User: The target is Na(+)-translocating NADH-quinone reductase subunit F from Capnocytophaga.

Target sequence: MNIVGEALQELGWEFLLVNSDRKKNPQFVCIDPKGQKSFIIVRPILQGDDPDVYDPVLMEAVHRKAQEHKGDAYWAGVGLYDVANPLTPLEHGKSYQVDFRGLLKIE

Starting minibinder: HERLAPRKVVFVLPEEDSLEEIIRRLAPAAQRFFEEAPDLSVENVRVPLIDKNGRQTEDEDALRIFRAAAARAGVPAQLRAGILASLQ

Advisor: All structures here are modelled, and the effects on binding are estimates that no experiment has tested.

User: The first step mutates the binder with Leu4→Tyr/Phe33→Arg/Arg46→Asp. Leu4 rests against target Trp13, Tyr74 and Leu103, Phe33 has no steady partner, and Arg46 forms a salt bridge with target Glu6. What happens?

Advisor: Computed binding goes down, and the variant cannot be placed reliably. Tyrosine may crowd the hydrophobic patch, or aspartate may repel target Glu6.

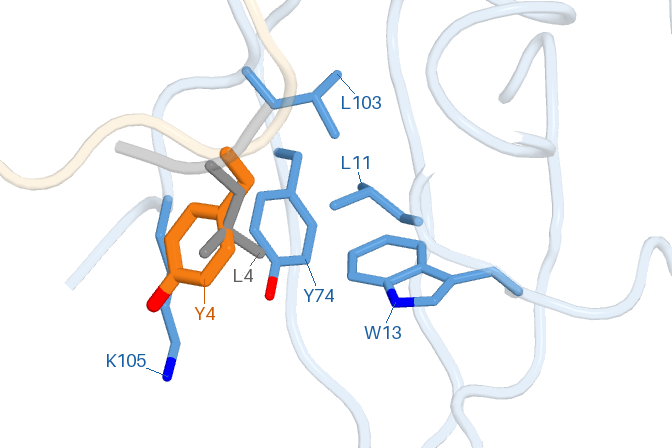
Leu4→Tyr near target Trp13, Tyr74 and Leu103, with the old side chain gray, the new one orange and target residues blue. The close-ups each come from a single predicted structure, whose polar contacts are dashed; the description keeps to bonds found in a majority of the models.

User: What about His1→Asn/Leu4→Gln/Lys8→Tyr? His1 lacks a steady contact, Leu4 occupies that patch, and Lys8 lies against target Ile3, Ala7 and Phe100 while pairing with Glu10.

Advisor: This is expected to hurt. The binding geometry is uncertain, but a polar group in the patch or the loss of a salt bridge could be responsible.

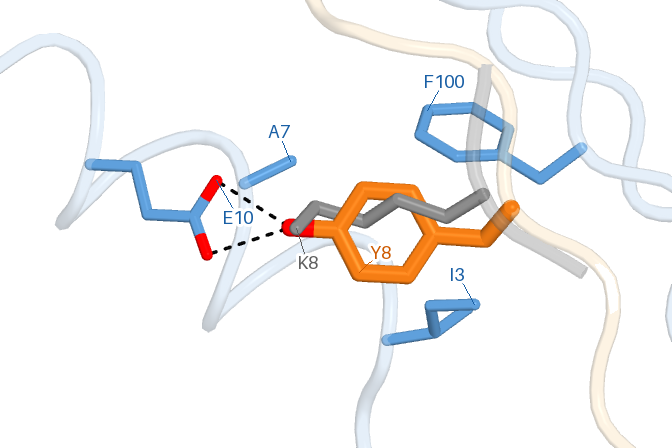
Lys8→Tyr beside target Ile3, Ala7, Glu10 and Phe100.

User: And Leu4→Ile/Val10→Ala/Arg46→Lys? Besides the patch and the bridge to target Glu6, this involves Val10's contact with target Val98.

Advisor: Predicted binding is essentially unchanged, so the starting design remains the incumbent. Ile4 keeps the patch contacts, Ala10 retains only a backbone hydrogen bond to target Val98, and Lys46 just grazes target Glu6.

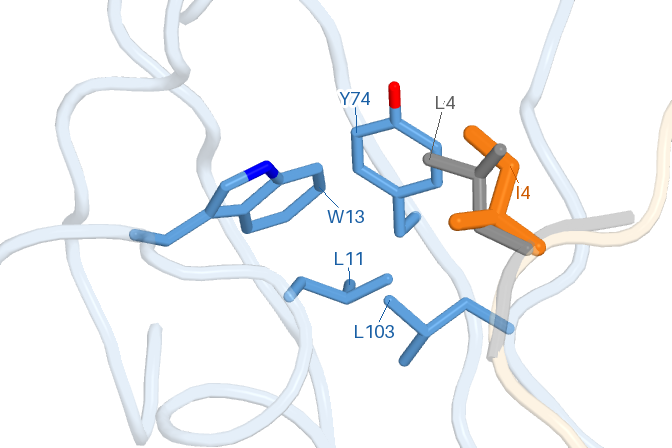
Leu4→Ile among target Leu11, Trp13, Tyr74 and Leu103.

User: Next is Arg3→Glu/Ala5→Val/Pro14→Tyr. Arg3 pairs with target Asp52, Ala5 skims target Ala7, Leu11, Phe100 and Gly102, and Pro14 sits against target Ser95.

Advisor: The predicted loss is large, with no dependable model of the complex. Repulsion between binder Glu3 and target Asp52 is plausible, though either bulkier replacement could contribute.

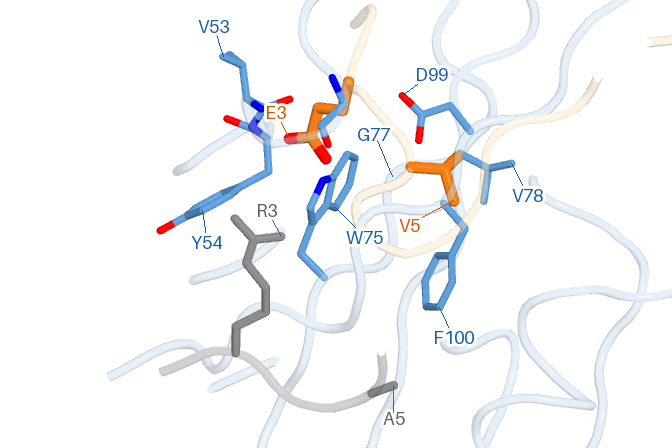
Arg3→Glu/Ala5→Val overlaid on the incumbent's pose, with target Pro51, Tyr54, Asp99 and Phe100.

User: How does Arg7→Val/Lys8→Ile fare? Arg7 pairs with target Asp99 and lies against Arg101, while Lys8 pairs with target Glu10.

Advisor: Computed binding falls steeply, and the binder's position is unclear. Neither replacement can form a salt bridge, which suggests that hydrophobic bulk cannot stand in for these charges.

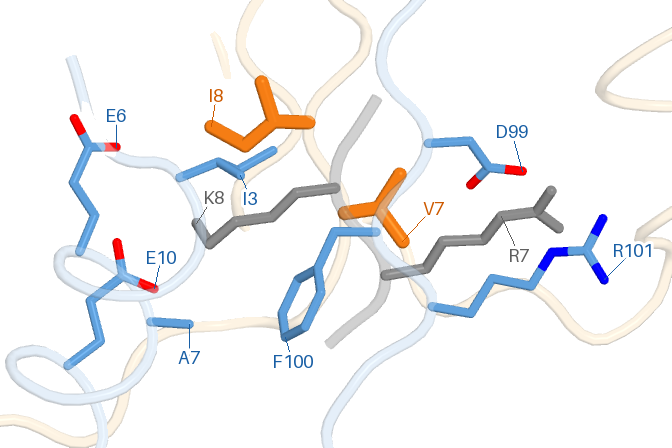
Arg7→Val/Lys8→Ile superimposed on the incumbent's pose, near target Glu10, Asp99, Phe100 and Arg101.

User: Consider Leu4→Ile/Arg25→Leu. Leu4 is in its patch, and Arg25, on the binder's first helix, only brushes target Val83 and Ser95.

Advisor: Predicted binding is improved, making this the incumbent. Ile4 meets target Leu11 and Tyr74, Leu25 remains peripheral, and binder His1 gains contact with target Leu104. These contacts don't clearly explain the gain.

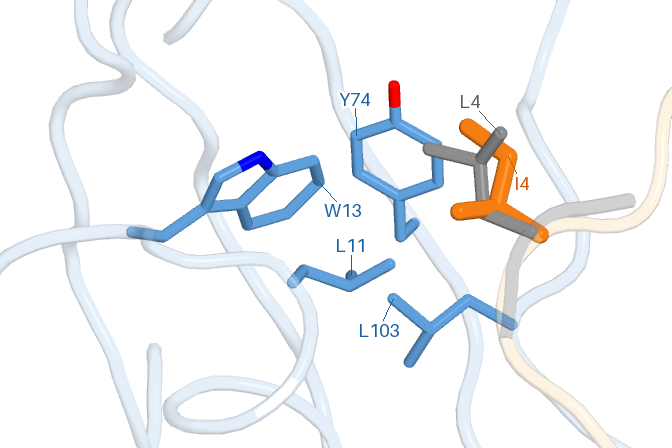
Leu4→Ile with target Leu11, Trp13, Tyr74 and Leu103.

User: What does Arg3→Trp do? Besides pairing with target Asp52, Arg3 hydrogen-bonds to the backbone of target Arg101.

Advisor: It is predicted to be deleterious. Tryptophan hydrogen-bonds to target Asp52, but the salt bridge and the bond to Arg101 disappear, and binder His1 lets go of target Tyr54 and Lys105. Positive charge probably matters here.

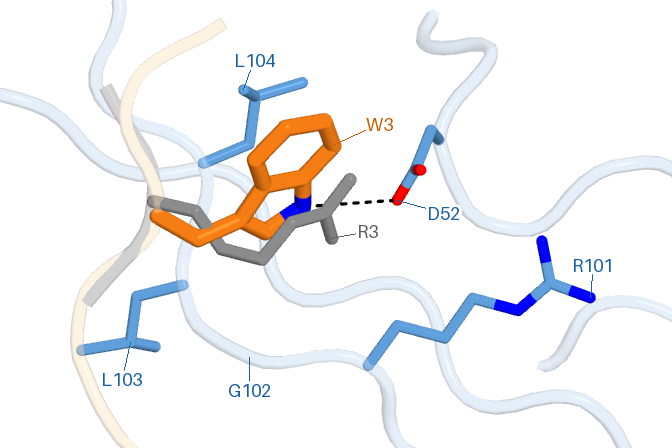
Arg3→Trp beside target Asp52, Arg101 and Leu104.

User: And His1→Pro/Lys8→Arg/Val10→Ala? In the incumbent, His1 touches target Tyr54, Leu104 and Lys105, Lys8 reaches target Glu10 and Phe100, and Val10 meets target Val98.

Advisor: Predicted binding is reduced. Pro1 has no stable partner, Arg8 keeps the salt bridge but stops packing against target Phe100, and Ala10 keeps only its backbone bond. Several small losses may add up.

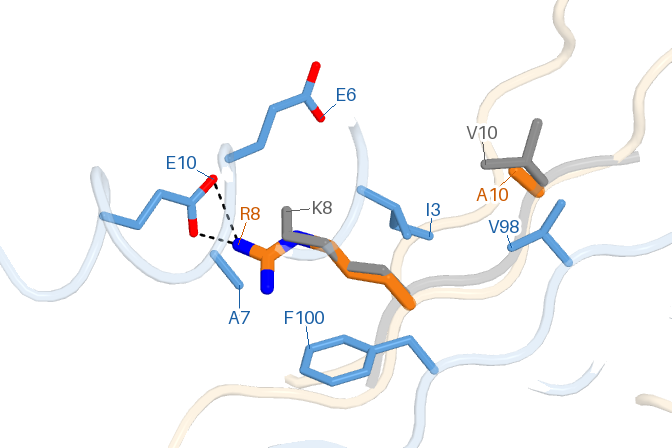
Lys8→Arg/Val10→Ala near target Glu10, Val98 and Phe100.

User: The next step is Glu2→Asp/Phe11→Leu. Glu2 holds target Lys105 through a salt bridge and a backbone hydrogen bond, and Phe11 leans on target Val83 and Gln97.

Advisor: This is expected to hurt badly, and no trustworthy arrangement emerges. The smaller side chains may fall short of their partners, despite their similar chemistry.

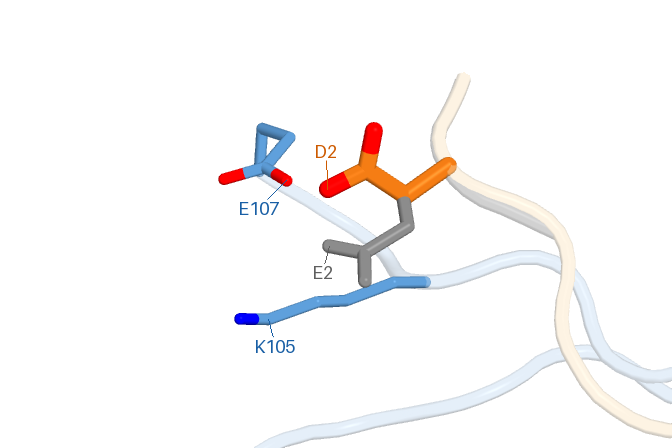
Glu2→Asp with target Lys105 and Glu107.

User: What of Arg3→Glu/Arg32→Leu? Arg3 pairs with target Asp52, and Arg32 hydrogen-bonds to the backbone of target Val83.

Advisor: Computed binding goes far down, leaving the contacts uncertain. Glutamate may repel target Asp52, and leucine's side chain cannot make the hydrogen bond, so either could be at fault.

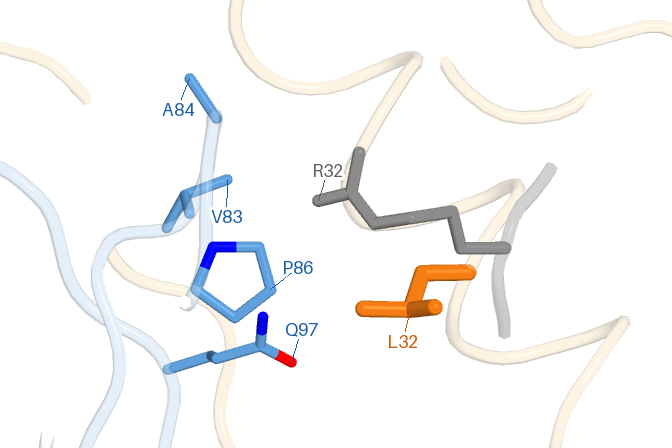
Arg32→Leu laid onto the incumbent's pose, near target Val83, Ala84, Pro86 and Gln97.

User: How about His1→Gln alone? His1 hydrogen-bonds to target Tyr54 and the Lys105 backbone, and touches Leu104.

Advisor: It is predicted to be neutral, and the incumbent stays. Glutamine keeps only the bond to target Lys105, so the histidine's other contacts seem dispensable.

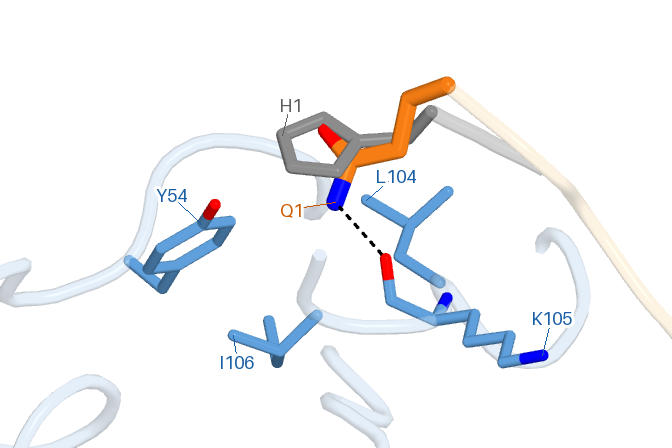
His1→Gln beside target Tyr54, Leu104 and Lys105.

User: Next comes Ile4→Leu/Leu13→Phe/Pro48→Arg. Ile4 touches target Leu11 and Tyr74, Leu13 hardly reaches target Ser95, and Pro48, in the binder's second strand, has no steady partner.

Advisor: A large predicted gain makes this the incumbent. Leu4 again nestles against target Trp13, Tyr74 and Leu103, Phe13 rests on target Ser95, and Arg48 pairs with target Glu6. Both packing and charge may help, but their shares cannot be separated.

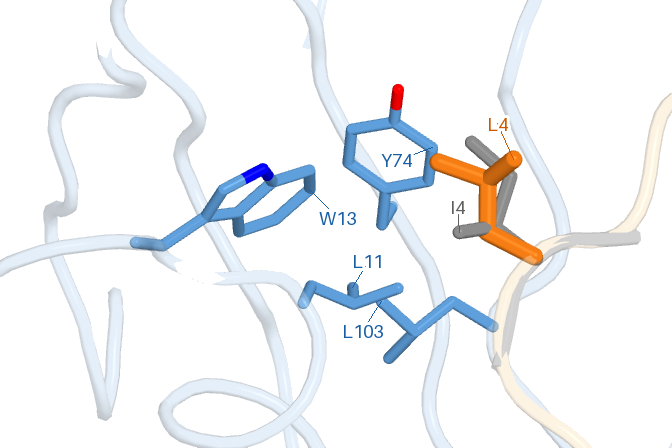
Ile4→Leu among target Leu11, Trp13, Tyr74 and Leu103.

User: And Phe13→Trp/Leu25→Phe/Arg48→Glu? Phe13 and Arg48 have those contacts, while Leu25 grazes target Val83, Ala84 and Ser95.

Advisor: Predicted binding is sharply reduced. Trp13 touches target Val83 and Ser95, Phe25 stays marginal, and Glu48 has no lasting contact. Reversing the charge near target Glu6 is a likely cost, though the larger rings may also fit poorly.

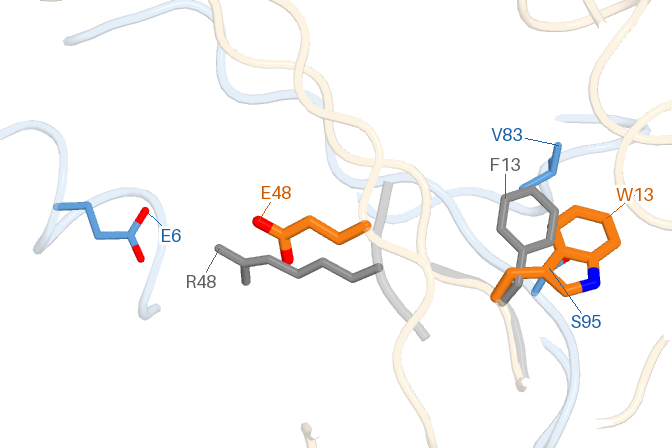
Phe13→Trp/Arg48→Glu with target Glu6, Val83 and Ser95.

User: What follows from Phe33→Thr? In the incumbent, this helix residue lies against target Gln97 and Asp99.

Advisor: Computed binding goes up substantially, and the mutation is carried forward. Thr33 hydrogen-bonds to target Gln97, while binder Val9 and Val10 gain packing against target Gln97 and Val98, respectively. A small polar side chain probably suits this polar surface and may let the strand settle.

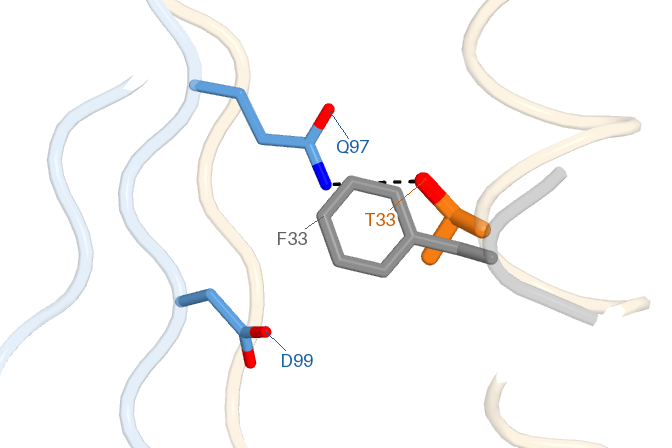
Phe33→Thr beside target Gln97 and Asp99.

User: How does Pro14→Thr compare? Pro14, in the binder's first strand, rests against target Lys94 and Ser95.

Advisor: It is predicted to be strongly deleterious. Threonine makes only glancing contact with target Gly93 and Lys94. Proline's rigid ring may supply both the shape and the packing that this target loop needs.

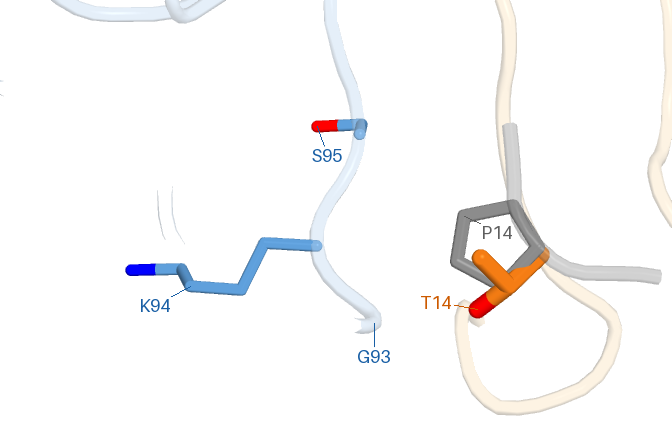
Pro14→Thr near target Gly93, Lys94 and Ser95.

User: And Arg3→Glu/Phe11→Met? Arg3 engages target Asp52, Arg101 and Leu104, and Phe11 lies on target Gln97.

Advisor: The result is a large predicted loss. Met11 still touches target Gln97, but Glu3 loses arginine's polar bonds and sits close to the negative target Asp52. Repulsion would fit every step containing Arg3→Glu, although none isolates it.

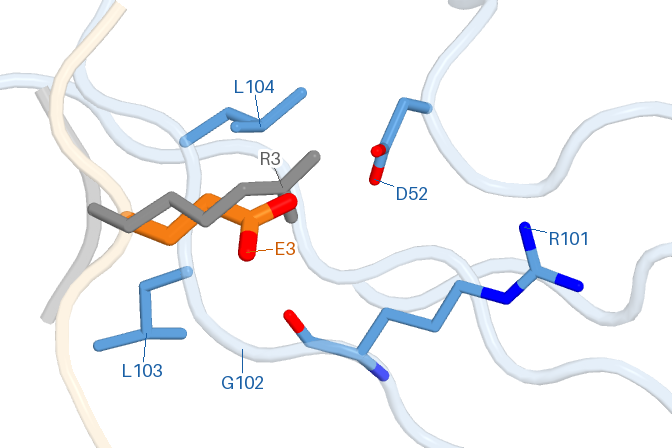
Arg3→Glu with target Asp52, Arg101 and Leu104.

User: Which design comes out best?

Advisor: The one carrying Leu13→Phe/Arg25→Leu/Phe33→Thr/Pro48→Arg, whose predicted binding far exceeds that of the start: HERLAPRKVVFVFPEEDSLEEIIRLLAPAAQRTFEEAPDLSVENVRVRLIDKNGRQTEDEDALRIFRAAAARAGVPAQLRAGILASLQ

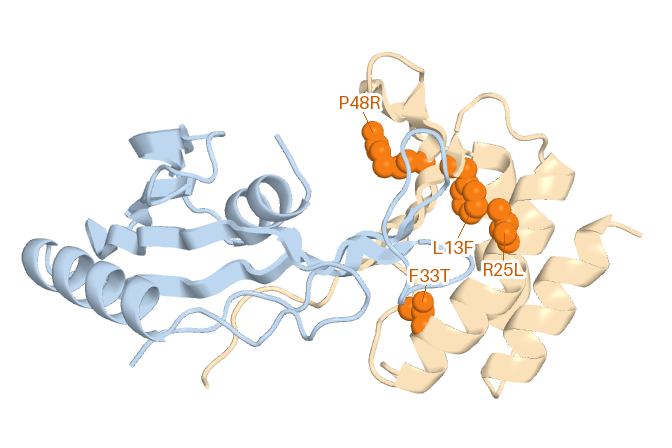
The whole complex, with the target pale blue, the binder pale orange and side chains that differ from the start as orange spheres.

User: What does this target want from a binder?

Advisor: The predictions favor an extended segment in which binder residues 2, 4, 8, 10 and 12 make backbone hydrogen bonds to target Lys105, Leu103, Phe100, Val98 and Tyr96, respectively. Complementary charges surround it: binder Arg3, Arg7, Lys8 and Arg46 face target Asp52, Asp99, Glu10 and Glu6, and binder Glu2 faces target Lys105. Binder Arg48 may help too, though its salt bridge does not persist in the best design.

On the binder, they also favor leucine at position 4 for the hydrophobic patch, with isoleucine tolerated, proline at 14 against the target loop, and threonine at 33 beside target Gln97. Phenylalanine at binder positions 11 and 13 is supported only by combined mutations, and position 1 accepts glutamine.

They argue against replacing binder Arg3 or Pro14 and, less directly, against acidic side chains near target Asp52 or Glu6, stripping the charges from binder positions 7 and 8, or putting tyrosine or glutamine at position 4.